Nanobody edits against Microbulbifer methylated-DNA--[protein]-cysteine S-methyltransferase

The target is methylated-DNA--[protein]-cysteine S-methyltransferase from Microbulbifer.

Target sequence: MLFYQEFDTPVGQVIVAADQSSLAALCFASAIDQNRIEPSWQQHGTPLLLRCHEQLQQYFRRERREIDLPCRHVGTEFQKMVWRKLRDIPFGQTWTYGQLAHSLGRPESVRAVGQAIRANPLPIILPCHRVIGSDNSIKGHPGGAAVKESLLNFEAFGFG

Starting nanobody (VHH) binder, numbered sequentially along the chain: EVQLVESGGGLVQPGGSLRLSCAASGFTFSLYVLSWVRQAPGKGLEWVSYISPNGAYTNYADSVKGRFTISRDNSKNTLYLQMNSLRAEDTASYYCARFIIPDKNGGVWGQGTLVTVSS

Predicted complex (target, then binder):
């Protein structure tokens, strides 16, 4: 059973879903035509979702560098490997898709890494926005290019 | 082609005011968080302020809070920075940014406009 809440953020409304113990999904309302809200989800402000909202507010107020809450991942073993690795990219830094692939021991899997990035179920929380092209180009993101650029903008100068 | 062009800089006395403008073209302005950043002579880039796409969220660096106001007019594709109670330490080149890539020299930002605060 997943519960969800909608939160207003500087990058638009987001929908966050969780079970009793773990965050499961974060969706952008601007990308809702991908139909990310499942009929089985119940709208309910659980303690975990309320903590998630608080940490998202802190992130966008530049009071926090990461969302530190338990997450669950549903996907292929390769996707989960990529998603777990995203947390190693520090706030205010970026890696290229190639750097991420190399860090996984999979240097020839750059295209597949990109596909996993676009399939990230928990953007912002798993910071896929910190992965960019080797030419500094902005590529796919679950919230679209404008959201990804906005998140990079928030992080460009750290807390300093 | 994407362009951000800052204007409105100049020489001003301490305590004075300036209004900076940033004219944007080549992209859908209303979809983006936009920011002002600045660089004092011989210093690194410093974030000043951001504004959300619809203008509902703004935030400021502590050094300018209460003195500067960010705003946008989505019908004119223009970002503004109203700077009041200017101080010598506000002397810098001011840049309008759609994004700046952290830890790198990349992103989409303008050429800047110089603000000099001097007696």
């Amino acid at each position: 059973m997943l519960f969800y809440q909608e939160f207003d953020t500087p990058v638009g409304q987001v929908i966050v879903a969780a079970d009793q113990s773990s965050l499961a999904a974060l969706c952008f309302a601007s990308a809702i035509d991908q139909n990310r809200i499942e009929p089985s989800w119940q709208q309910h402000g659980t303690p975990l979702l309320l903590r998630c909202h608080e940490q998202l507010q802190q992130y966008f107020r530049r009071e926090r560098r990461e969302i530190d809450l338990p997450c669950r991942h549903v996907g292929t073993e390769f996707q989960k490997m990529v998603w777990r690795k995203l947390r190693d990219i520090p706030f205010g830094q970026t890696w290229t898709y190639g750097q991420l692939a190399h860090s996984l021991g999979r240097p020839e899997s750059v295209r597949a890494v990109g596909q996993a990035i676009r399939a990230n179920p928990l953007p912002i929380i798993l910071p896929c926005h910190r992965v960019i092209g080797s030419d500094n180009s902005i590529k796919g993101h679950p919230g679209g290019a404008a959201v990804k650029e906005s998140l990079l903008n928030f992080e460009a100068f750290g807390f300093g | 082609e994407v362009q951000l062009v800052e204007s409105g800089g100049g020489l001003v006395q301490p305590g004075g005011s300036l209004r900076l403008s940033c004219a944007a073209s080549g992209f859908t302005f209303s979809l983006y968080v936009l920011s002002w950043v600045r660089q004092a002579p011989g210093k690194g880039l410093e974030w000043v302020s951001y504004i959300s796409p619809n203008g509902a969220y703004t935030n400021y660096a502590d050094s300018v809070k209460g003195r500067f106001t960010i705003s946008r007019d989505n019908s004119k594709n223009t970002l503004y920075l109203q700077m009041n109670s200017l101080r010598a330490e506000d002397t810098a080149s001011y840049y309008c940014a759609r994004f700046i890539i952290p830890d790198k020299n990349g992103g989409v930002w303008g050429q800047g406009t110089l603000v000099t605060v001097s007696s």

All structures and binding outcomes here are computed predictions, not measurements.

The first design makes the edit S52R in the binder's CDR2, where the serine rests against target P10. Predicted binding after S52R is greatly reduced from the starting design, which remains the baseline. The arginine forms a salt bridge with target D8 and a hydrogen bond to the backbone of T9, and some contacts appear elsewhere. However, binder V33 and Y50 lose their hydrogen bonds to target S150 and F60, and binder W47 leaves target R62. Fitting in the long side chain probably shifts the rest of the interface.

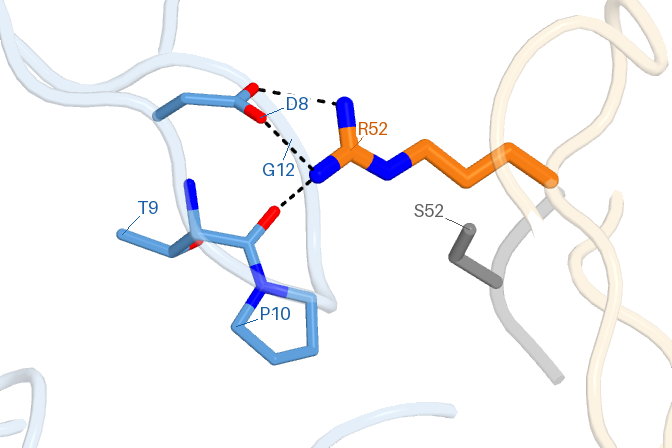
Binder edit S52R near target D8, T9 and P10, with the old side chain gray, the new one orange and target residues blue. The close-ups each come from a single predicted structure, whose polar contacts are dashed; the description keeps to bonds found in a majority of the models.

Y57N replaces a CDR2 tyrosine that lies across target D8, T9 and P10 and hydrogen bonds to D8. With this edit, the binder is predicted to hold the target less firmly. The asparagine reaches only P10, which suggests that it is too small to cover the stretch that the ring spans.

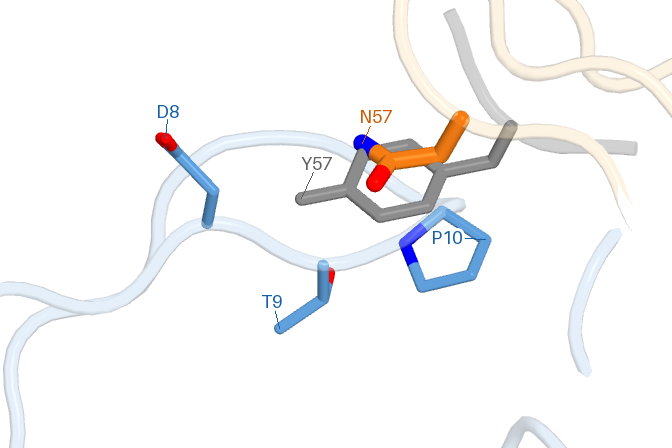
Binder edit Y57N beside target D8, T9 and P10.

V33L lengthens a CDR1 residue that touches target S150 and hydrogen bonds to it through its own backbone. The edit appears beneficial to predicted binding and becomes part of the baseline. Leucine keeps those interactions and adds both packing and a backbone hydrogen bond with target N153. Its longer reach along the target helix probably outweighs the loss of a hydrogen bond between binder D103 and the backbone of target T94.

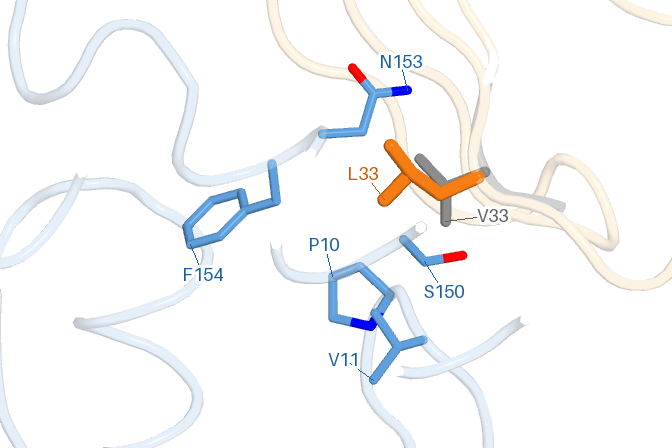
Binder edit V33L with target P10, S150, N153 and F154.

Y57F removes the hydroxyl from the CDR2 tyrosine, which in this baseline covers target D8, T9 and P10 and hydrogen bonds to the D8 backbone. The Y57F variant is modelled to engage the target more strongly than the baseline does, and the edit is carried forward with V33L. Phenylalanine gives up the hydrogen bond but covers the same residues. The ring seems to be the useful part, and the hydroxyl may cost more to strip of water than its bond repays.

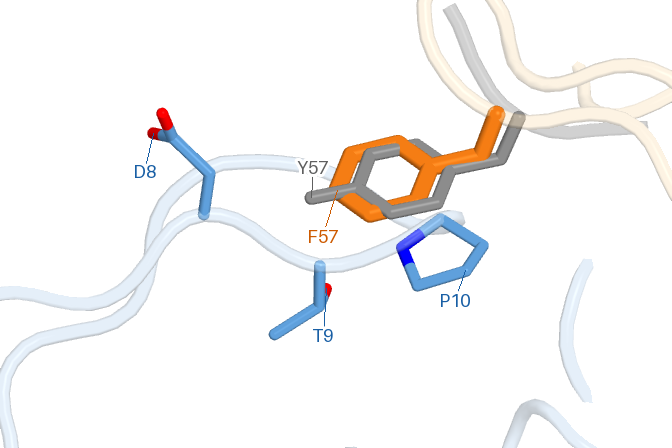
Binder edit Y57F beside target D8, T9 and P10.

F57D puts a short, acidic side chain in place of the binder ring lying over target D8, T9 and P10. Owing to this edit, the predicted complex weakens sharply. The aspartate touches P10 alone. Lost packing is the likely cause, perhaps compounded by a negative charge close to target D8.

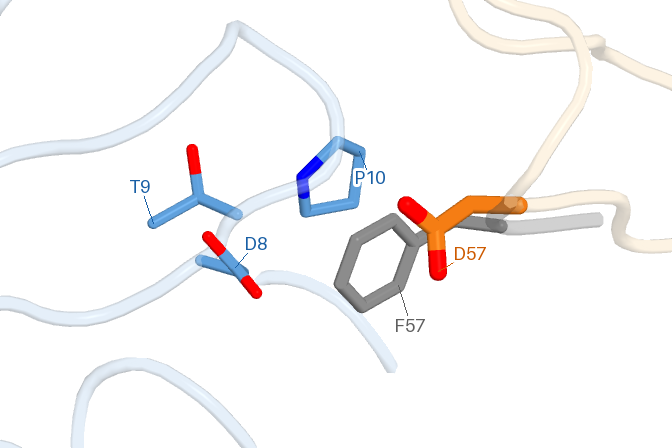
Binder edit F57D beside target D8, T9 and P10.

S35L changes a CDR1 serine that hydrogen bonds to target N153. If it is introduced, binding is expected to suffer. Leucine presses against N153 without that bond, and binder L33 loses its backbone hydrogen bonds to target S150 and N153 and its contact with P10. Although binder I100 gains a backbone bond to N153, nonpolar contact seems a poor substitute for the serine hydroxyl.

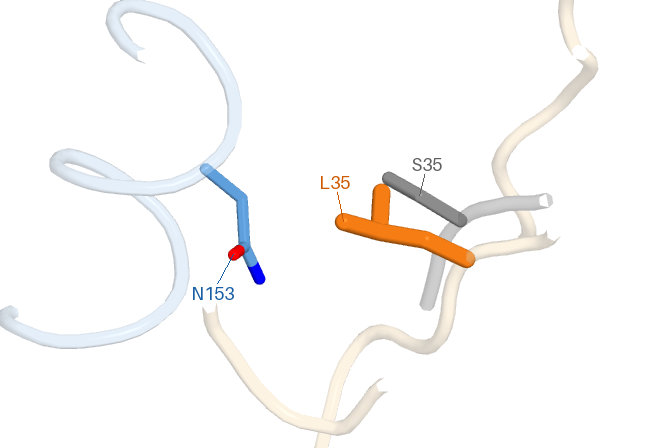
Binder edit S35L next to target N153.

Y32F takes the hydroxyl off a CDR1 tyrosine that sits against target A146 and E149. Computed binding after Y32F is reduced. Phenylalanine touches the same residues, so the contacts do not explain the difference.

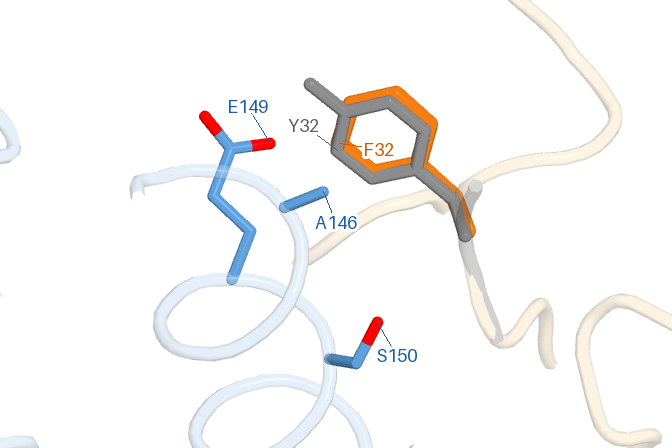
Binder edit Y32F with target A146, E149 and S150.

S35I swaps the binder serine that bonds to target N153 for a beta-branched, nonpolar residue. With S35I, the modelled binder holds the target less firmly. Isoleucine touches N153 but cannot hydrogen bond through its side chain, and binder L33 no longer packs against that residue. Binder I100 gains a backbone bond to N153 and binder P102 reaches target E155, but these apparently do not make up for the losses.

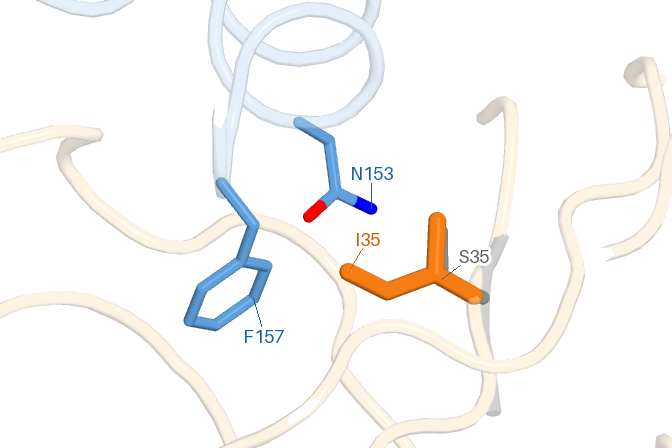
Binder edit S35I with target N153 and F157.

Y32V puts a small aliphatic residue where the CDR1 ring meets target A146 and E149. In the prediction, this edit appears detrimental to binding. Valine keeps the contact with A146 but falls short of E149. Taken with Y32F, this suggests that both the reach of the ring and its polar tip matter beside the charged glutamate.

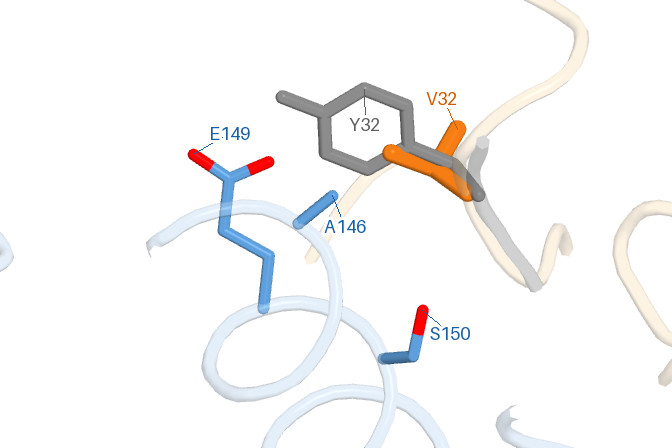
Binder edit Y32V with target A146, E149 and S150.

F57S exchanges the CDR2 phenylalanine spanning target D8, T9 and P10 for a small, neutral, polar residue. This variant is predicted to engage the target far less strongly than the baseline does. Serine retains only the P10 contact, as asparagine and aspartate do. Since serine has no charge, loss of the ring's broad surface seems enough to account for a large drop.

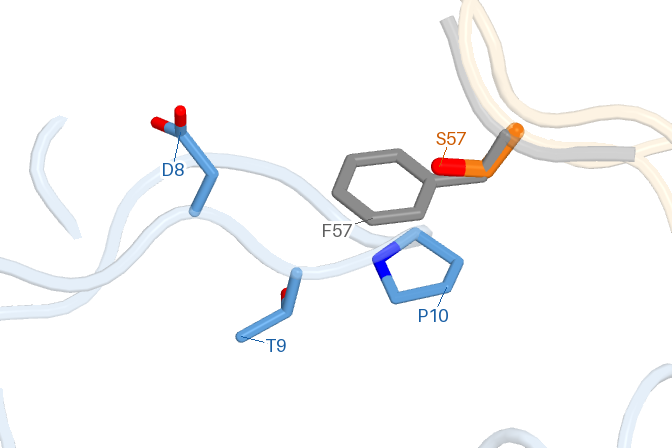
Binder edit F57S beside target D8, T9 and P10.

S35A removes the CDR1 hydroxyl that hydrogen bonds to target N153. As a result, the modelled complex weakens. Alanine only grazes N153, and binder P102 loses contact with target G92. A smaller residue thus shares the outcome of leucine and isoleucine, which points to the missing hydrogen bond, more than crowding, as the common cause.

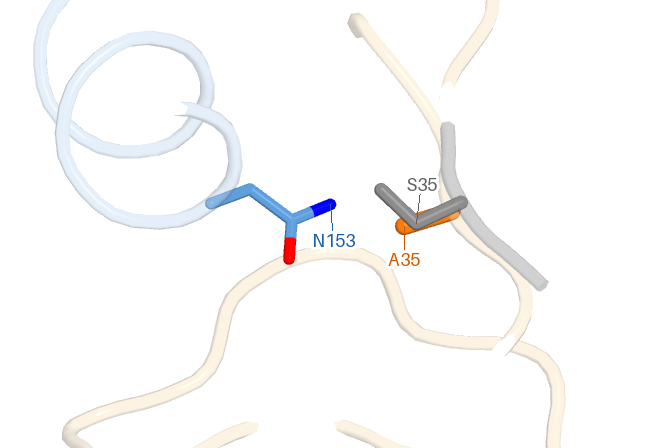
Binder edit S35A next to target N153.

S52N places an amide at the CDR2 position where serine touches target P10. If this edit is made, the prediction is impaired binding. Asparagine still touches P10 and finds no new partner. The contacts give no clear reason, though the site may have little room for a larger residue.

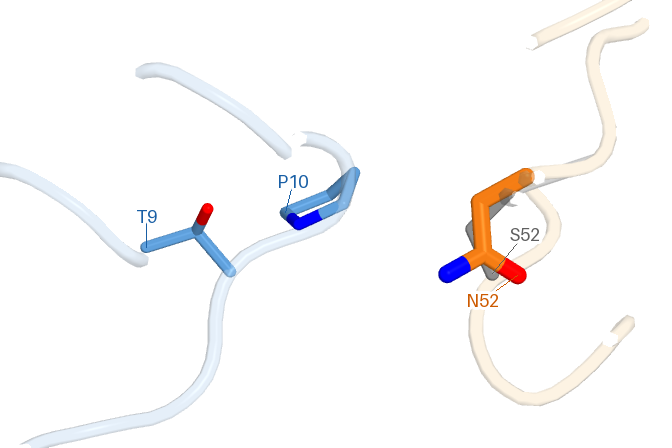
Binder edit S52N near target T9 and P10.

S52D replaces the same binder serine, against target P10, with a negatively charged residue. Predicted binding after S52D is lower than for the baseline. Aspartate keeps the P10 contact, and binder N59 gains a hydrogen bond to the backbone of target R61, so the contacts again leave the result unexplained. With positive, neutral and negative replacements all disfavored, the small size of serine is plausibly what counts.

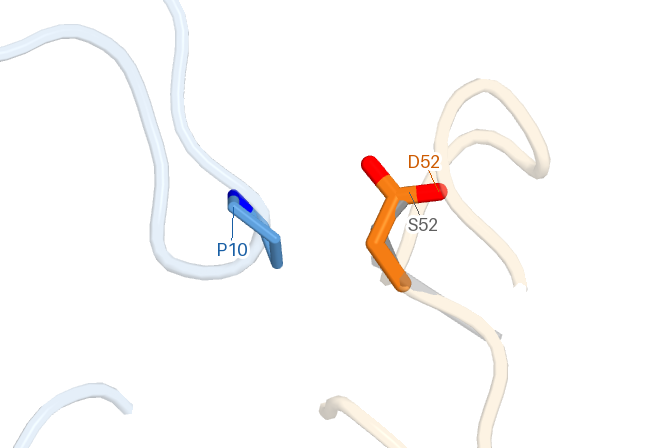
Binder edit S52D near target P10.

R98G strips the side chain from a CDR3 arginine that forms a salt bridge with target E149 and, through its backbone, a hydrogen bond to N153. With R98G, the binder is expected to grip the target less firmly. Glycine makes neither interaction and scarcely meets N153. Binder Y32 picks up a hydrogen bond to E149 and binder L33 reaches target F154, but these probably cannot replace the charge pair. Glycine may also loosen the base of the loop.

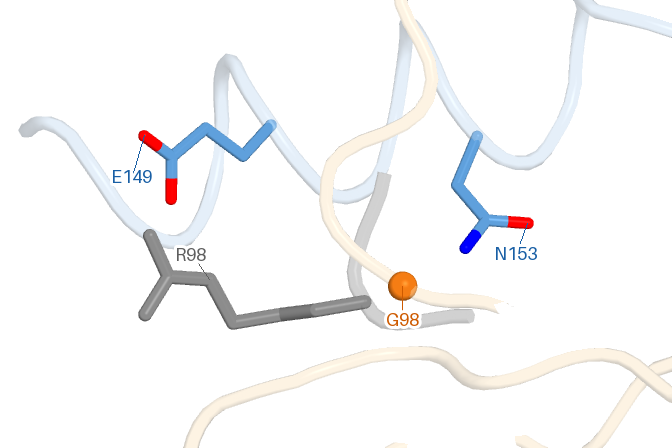
Binder edit R98G with target E149 and N153.

F99R puts a long, positively charged side chain in place of a CDR3 ring that lies against target I138 and E149. The edit appears beneficial to computed binding and joins the baseline. Arginine leaves I138, runs along target E149 and L152, and hydrogen bonds to the backbone of N136. Elsewhere, binder L33 gains contact with target F154, while binder P102 loses target G92. Arginine probably suits this spot because its aliphatic stem can pack along the helix while its tip bonds to the neighboring loop.

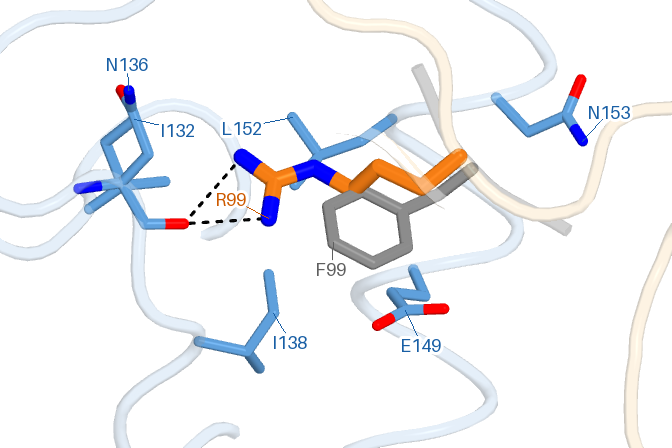
Binder edit F99R with target N136, I138, E149 and L152.

The best design overall carries V33L, Y57F and F99R. It is predicted to bind far better than the starting design, and its interface is modelled with confidence.

Final sequence: EVQLVESGGGLVQPGGSLRLSCAASGFTFSLYLLSWVRQAPGKGLEWVSYISPNGAFTNYADSVKGRFTISRDNSKNTLYLQMNSLRAEDTASYYCARRIIPDKNGGVWGQGTLVTVSS

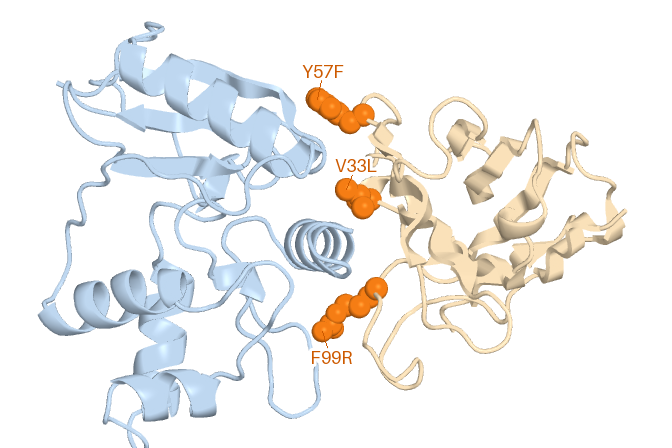
The whole final complex, with the target pale blue, the binder pale orange and the side chains changed by V33L, Y57F and F99R as orange spheres.

The predictions favor a binder that meets the target stretch from A146 to F157 with both packing and well-placed polar groups. Target N153 is central, drawing hydrogen bonds from binder S35 and from the backbones of binder L33, A97 and R98. On the binder, the preferred residues are tyrosine at 32, leucine over valine at 33, serine at 35, arginine at 98 to pair with target E149, and arginine over phenylalanine at 99 to reach target N136. Binder V37, L45, W47 and I100 surround target F157, and binder Y50 contacts target P10, F60 and F154, although no edit tests these positions.

At the target patch from D8 to P10, the predictions favor an aromatic ring at binder position 57, with phenylalanine ahead of tyrosine, and a small serine at 52. The binder changes they disfavor most are arginine at 52 and aspartate or serine at 57. They also argue against asparagine at either position, aspartate at 52, nonpolar residues at 35, trimming the tyrosine at 32 and giving up the salt bridge at 98.